How do you grip a surface where greasy side chains sit among charges and bare loop backbone? A binder has to cover the hydrophobic parts while offering hydrogen bonds to the polar groups it takes away from water. That is the problem posed by our target, an HD/PDEase domain-containing protein from Dikarya, and our binder is a nanobody. Every structure and binding outcome here is a computer prediction, not a measurement.

Here is the target: MSSTTNDPIAEHGWTAVPLDPEAIFQGKPYLYEPGPILVKDIHFPSEDPIVAKAQQFAKEHLPPQTYNHSMRVFYWATAILHQQFPTHAAHLSPSTLALTALLHDIGTAAAFLTTTHLSFEFHGAITALHLLTPPTPTTSTTTSPTPLGSPPAPQAAQAAQAQAEAVCEAIIRHQDLGTRGSITFLGQLVQLATVYDNLGARPYLVHGATRDDVNGVFPRGGWGGCFAATIRREVGAKPWVHSTLLGGPGGEGFANAVEGNLLMAAYP

And here is the starting nanobody: EVQLQASGGGLVQAGGSLRLSCAASRSILSTYSSGWYRQAPGKQRELVASISSGGILFYPDSVKGRFAISRDNAENTVYLQMNSLKPEDTAVYYCNTERGGVFVFWGQGTQVTVSS

Numbering runs sequentially along each chain, without an antibody scheme. At the start, CDR2 meets the target between E22 and Y30, framework residues cover target P203 and Y204, and CDR3 reaches target L177, L199 and L246. Each design is built on the best so far, which we call the baseline.

We begin with G54K in CDR2 and V102R in CDR3. The glycine has no stable contact, while the valine rests against target L177 and L246. The prediction: binding improves over the baseline. Binder K54 only grazes target E22, and R102 keeps both leucines, plausibly through its hydrocarbon stem. These contacts do not explain the gain, and both replacements carry forward.

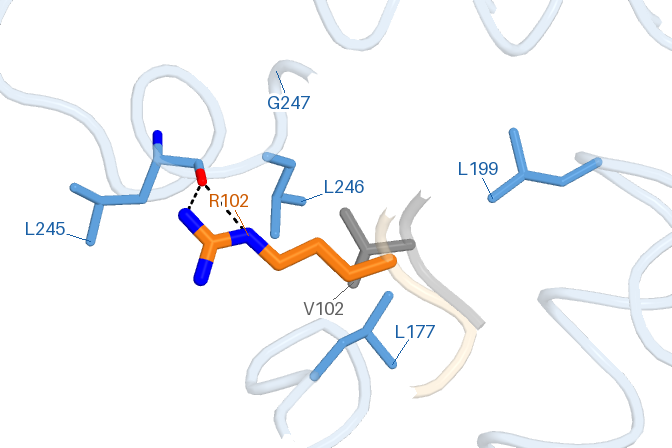
V102R beside target L177 and L246, with the old side chain gray, the new one orange and target residues blue. Here and below, any dashes link polar atoms that lie close in one sampled model; the text counts only contacts that most of the models share.

Next come S33T in CDR1, where serine brushes target E22, and F58H in CDR2, where phenylalanine lies against target P29 and Y30. The pair makes predicted binding weaker. Yet the threonine gains a hydrogen bond to E22, and the histidine keeps the ring contacts and bonds to Y30. Perhaps the new bonds do not repay the cost of displacing water.

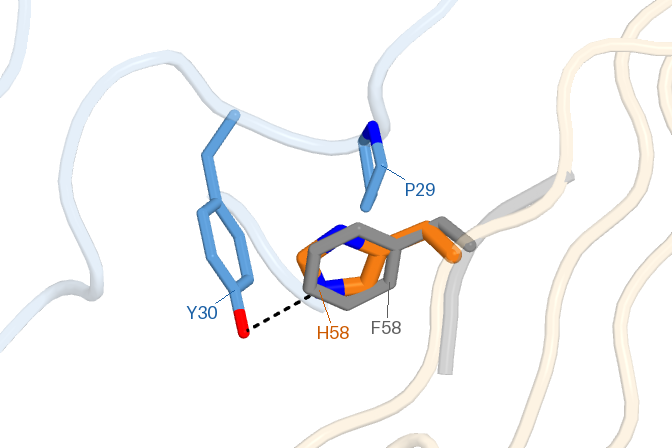
F58H beside target P29 and Y30.

Now it is F58H with S50A that we follow, the latter replacing a CDR2 serine at the edge of target P29. Predicted binding holds about level, so the baseline stays. Alanine settles against P29, and histidine covers target P29 and Y30 without the hydrogen bond. Either ring seems able to fill this spot.

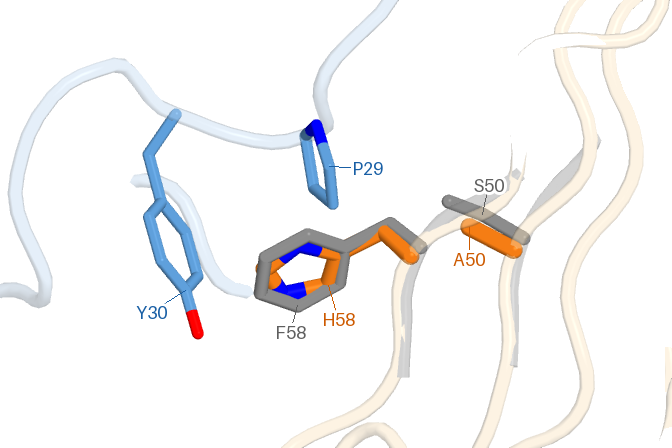
F58H and S50A beside target P29 and Y30.

Binder S52 hydrogen-bonds to target E22 and, like binder I56, sits against target G27, while binder R99 leans on target T179. If we introduce S52T, I56L and R99K, what we see is much looser predicted binding. Threonine and leucine keep their partners, but lysine barely reaches T179, and binder S53 loses its backbone hydrogen bond to E22. Even conservative replacements may disturb a neighbor.

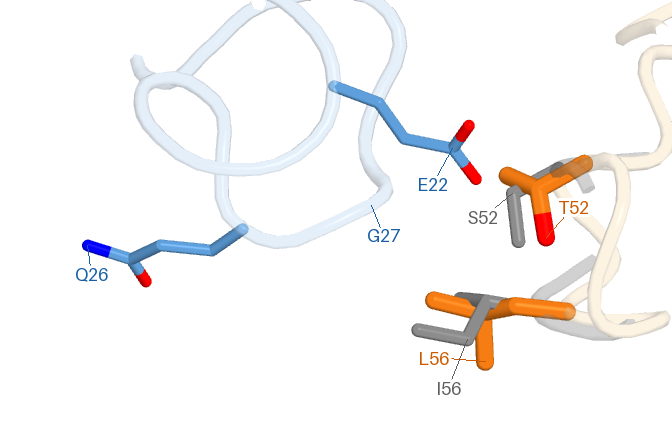
S52T and I56L beside target E22, Q26 and G27.

Take S33T and S50A together, replacing the serines that skim target E22 and P29: modelled binding deteriorates versus the baseline. Threonine makes only glancing contacts, alanine has no lasting one, and binder R102 leaves target L246. Both designs containing S33T have lost ground, which casts suspicion on it without isolating it.

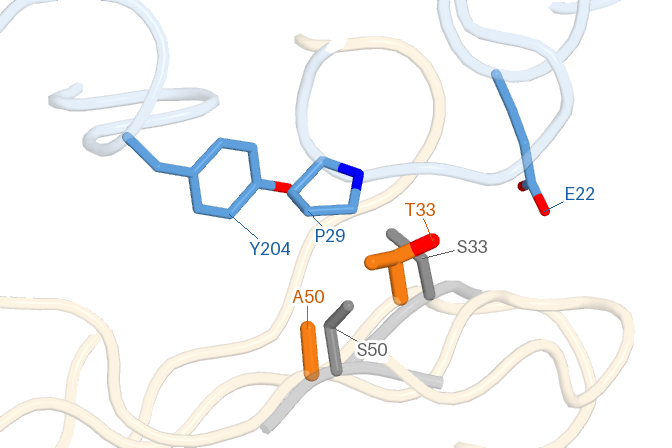
S33T and S50A with target E22, P29 and Y204.

Our next design combines L29F, F58H and G100S. Binder L29, in CDR1, has no regular partner, F58 covers target P29 and Y30, and G100, in CDR3, skims target P21 and L177 through T179. The trio makes predicted binding stronger.

The new phenylalanine remains off the interface, the histidine bonds to target Y30, and the serine touches only lightly. Now look at binder R102: it leaves target L246, meets P21, and gains hydrogen bonds to the backbone of target L19 and G178. Serine may restrict the loop in a way that positions this arginine, though we cannot divide the credit. All three replacements join the baseline.

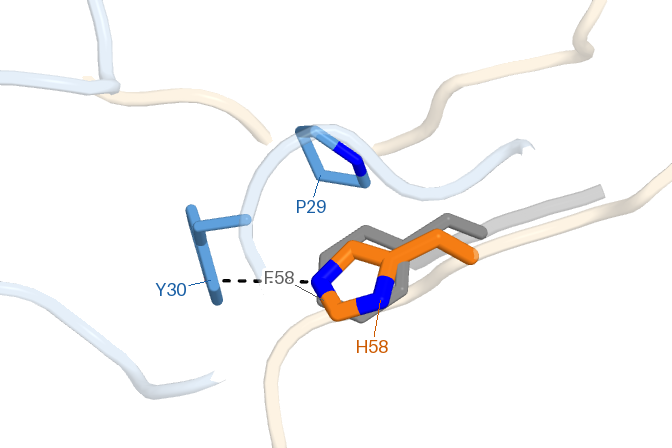
F58H with target residues P29 and Y30.

Binder R102 now bonds to target Q191 and the backbone of L19, L177 and G178, while binder I56 still covers target G27. It is I56N and R102V that we examine here, and predicted binding worsens sharply. The pose shifts, asparagine scarcely reaches G27, and valine lies against target L177 and L246. Binder F103 also loses hydrophobic packing. Valine's side chain cannot donate hydrogen bonds, which probably accounts for part of the loss.

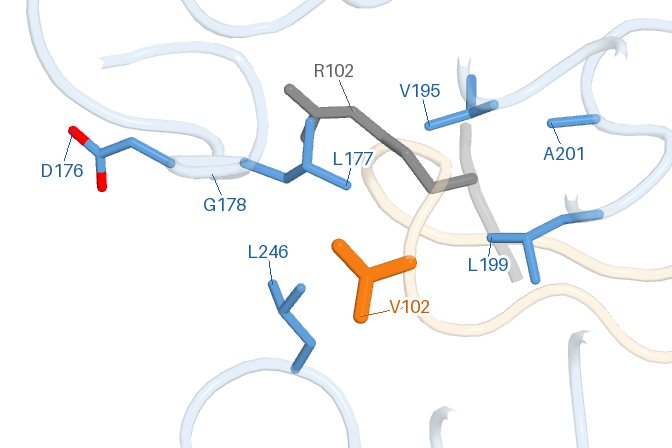
R102V among target L177, G178, V195 and L246.

Binder E98, in CDR3, contacts target A201 and bonds to the backbone of target R202. If we introduce E98L, along with R102K in the arginine's network, we see far looser binding in the model. Leucine loses the backbone bond. Lysine retains bonds to target L19, G178 and Q191 but drops the one to L177. Charge alone may not replace arginine's spread of donors, although losing the glutamate could matter as much.

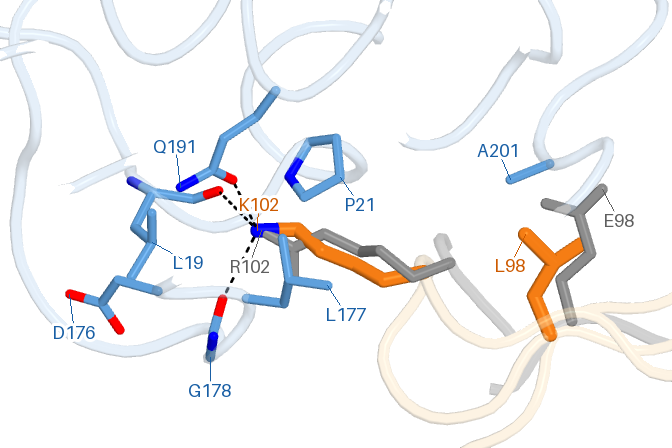
R102K and E98L with target L19, L177, G178, Q191 and A201.

Then come I56D, over target G27, and E98T, at the bond to target R202: computed binding deteriorates greatly versus the baseline. Aspartate still meets G27, but threonine has no persistent contact. Threonine is probably too short to reach the backbone, and partly burying aspartate's charge may add a penalty.

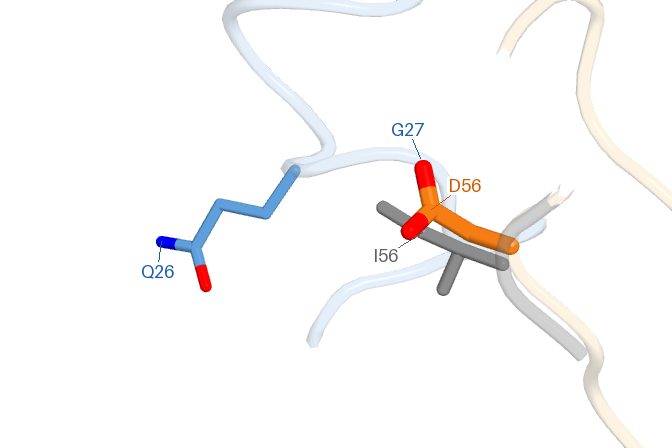
I56D beside target Q26 and G27.

Binder R26, in CDR1, grazes target P249 and G250, and binder G101, in CDR3, lightly touches target P21, V195, A201 and R202. R26K with G101N makes predicted binding much weaker. Lysine loses contact, while asparagine presses against P21 and V195. Binder R102 gives up P21 and its bonds to target L19 and L177, suggesting that asparagine competes for its space.

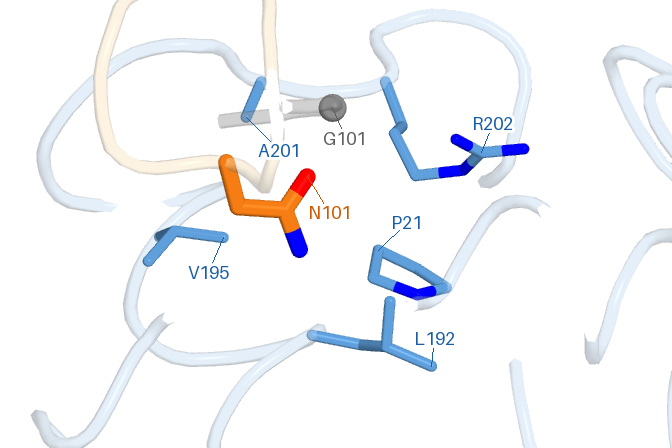
G101N among target P21, V195, A201 and R202.

It is K54R and G101E that concern us next, replacing the lysine near target E22 and that same lightly engaged glycine. Predicted binding worsens. The new arginine still just brushes E22, glutamate hardly reaches target L177, and binder F103 trades L177 for target G247. A carboxylate may be poorly suited to these hydrophobic surroundings.

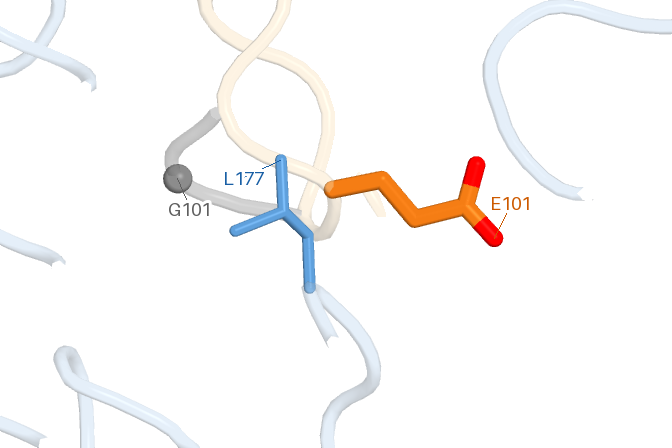
G101E beside target L177, with the old binder laid onto the new pose.

Binder V104 rests on target A201, while binder R102 holds its backbone network. If we introduce R102V and V104A, we can expect much looser binding. The new valine keeps only packing against target L177, and alanine merely skims target L199 through A201. Lost hydrogen bonds and thinner packing probably both contribute.

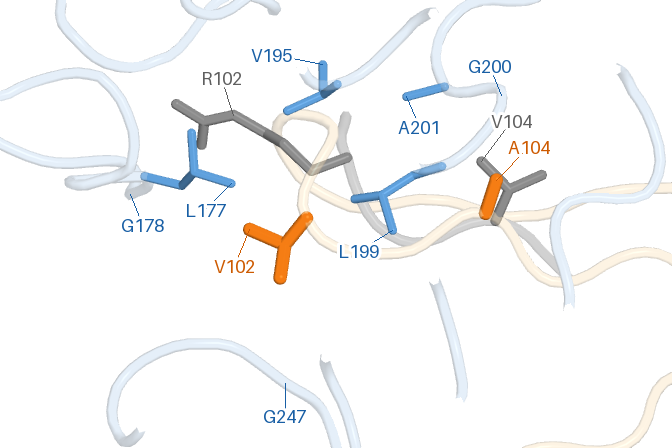
R102V and V104A with target L177, L199, G200 and A201.

Consider S33T, S100G and G101Q, whose old residues lightly touch target E22, T179 and V195 respectively: predicted binding falls far below the baseline. Threonine bonds to E22, glycine stays marginal, and glutamine occupies target P21 and V195. Binder R102 again loses P21 and its bonds to target L19 and L177, turning toward target L245 and L246. Crowding by glutamine, a more flexible loop, or both could be responsible.

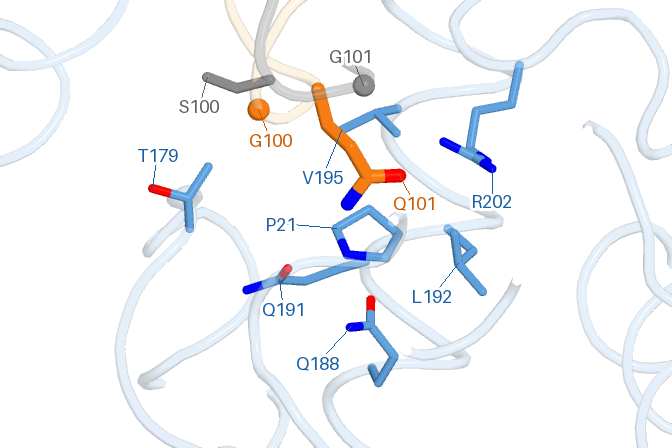
G101Q and S100G with target P21, T179 and V195.

Binder I56 sits on target G27, and binder F105, in CDR3, on target E252. I56M with F105Y makes modelled binding far weaker. Methionine only brushes target Q26 through K28, and tyrosine finds no stable partner. A flexible chain and an added hydroxyl may each undo a snug fit.

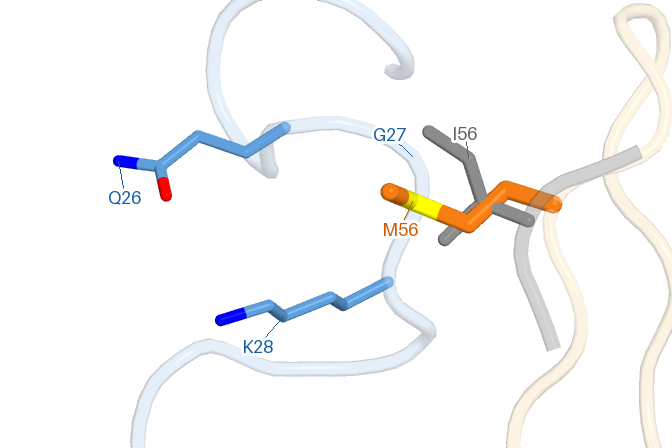
I56M beside target Q26, G27 and K28.

It is R99N and G101L that we turn to now. In this baseline the arginine contacts target P249 and forms a salt bridge with E252, while the glycine hovers near target P21 and V195. Predicted binding improves, and both replacements are kept.

Asparagine has no steady contact, so the salt bridge is gone. Leucine, however, lies against target L177 and L246, away from the spot that asparagine and glutamine occupied at position 101. Binder R102 keeps its network and adds target A201, and binder F103 gains target G253. The likely benefit is covering a hydrophobic patch without displacing the arginine, though R99N may contribute too.

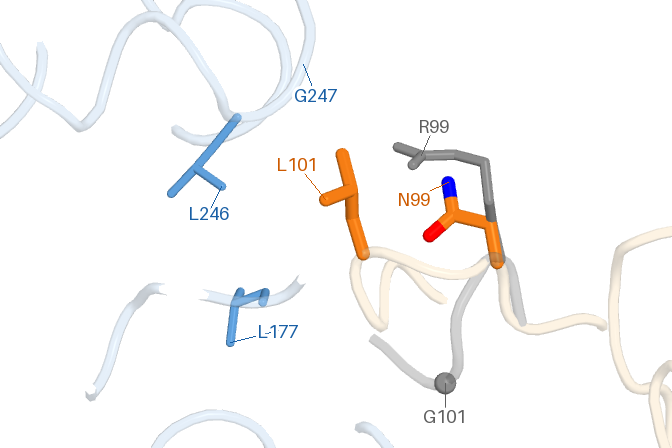
G101L and R99N with target L177, L246 and G247, with the old binder laid onto the new pose.

Binder S100 skims target L177 through T179, beside the leucine that now covers target L177 and L246. If we introduce S100D and L101I, we see roughly steady predicted binding, and the baseline stands. Aspartate remains peripheral and isoleucine covers the same leucines, although binder R102 loses target A201. The patch seems to accept either branched hydrocarbon.

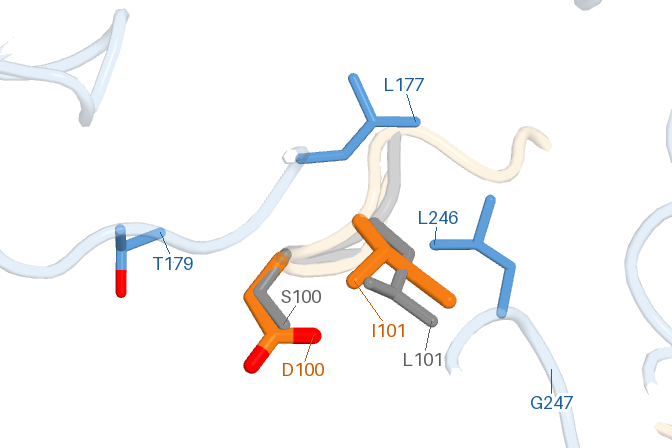
L101I and S100D with target L177, T179 and L246.

Now take I56W, over target G27, and R102Y, at the center of the hydrogen-bond network: predicted binding deteriorates steeply versus the baseline. Tryptophan meets G27, but binder S52 loses its contact there. Tyrosine preserves the packing against target P21, L177, V195 and A201, yet makes none of arginine's hydrogen bonds. Filling this pocket appears insufficient, though tryptophan's bulk may also hurt.

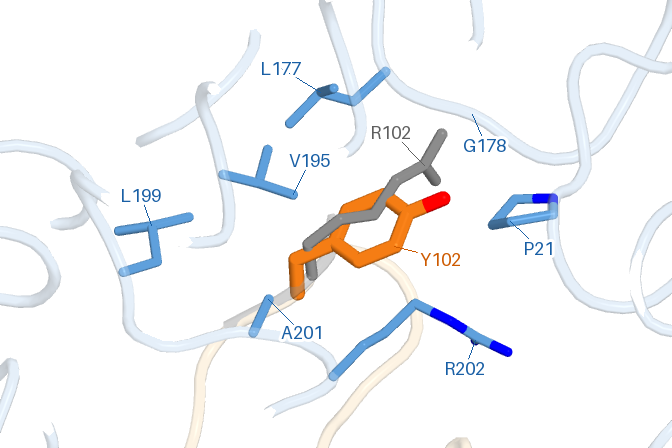
R102Y among target P21, L177, V195 and A201.

The best design overall therefore carries L29F, G54K, F58H, R99N, G100S, G101L and V102R. It is predicted to bind far better than the start, with a confidently modelled interface.

Its sequence is: EVQLQASGGGLVQAGGSLRLSCAASRSIFSTYSSGWYRQAPGKQRELVASISSKGILHYPDSVKGRFAISRDNAENTVYLQMNSLKPEDTAVYYCNTENSLRFVFWGQGTQVTVSS

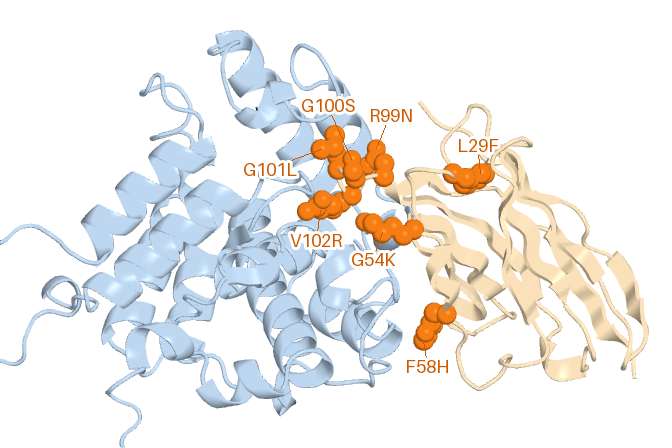
The whole final complex, target pale blue and binder pale orange, with side chains that differ from the start as orange spheres.

So what does this target want? In CDR3, the predictions favor arginine at 102, bonding to target Q191 and the backbone of L19, L177 and G178. Beside it they favor leucine or isoleucine at 101, covering target L177 and L246, with serine or aspartate at 100. They favor keeping glutamate at 98 for the backbone of target R202, and hydrophobic packing from binder F103 and V104.

In CDR2, the favored arrangement has S53 bonding to target E22, S52 and I56 over target G27, and a ring at 58, preferably histidine in this combination, against target P29 and Y30. Framework Y37, Q44, L47 and W106 complete the interface, though they are never varied.

Because the replacements always come in groups, the warnings are inferences. Still, the predictions argue against threonine at 33, against replacing I56, E98 or R102, and against polar side chains at 101, especially amides that take the arginine's space.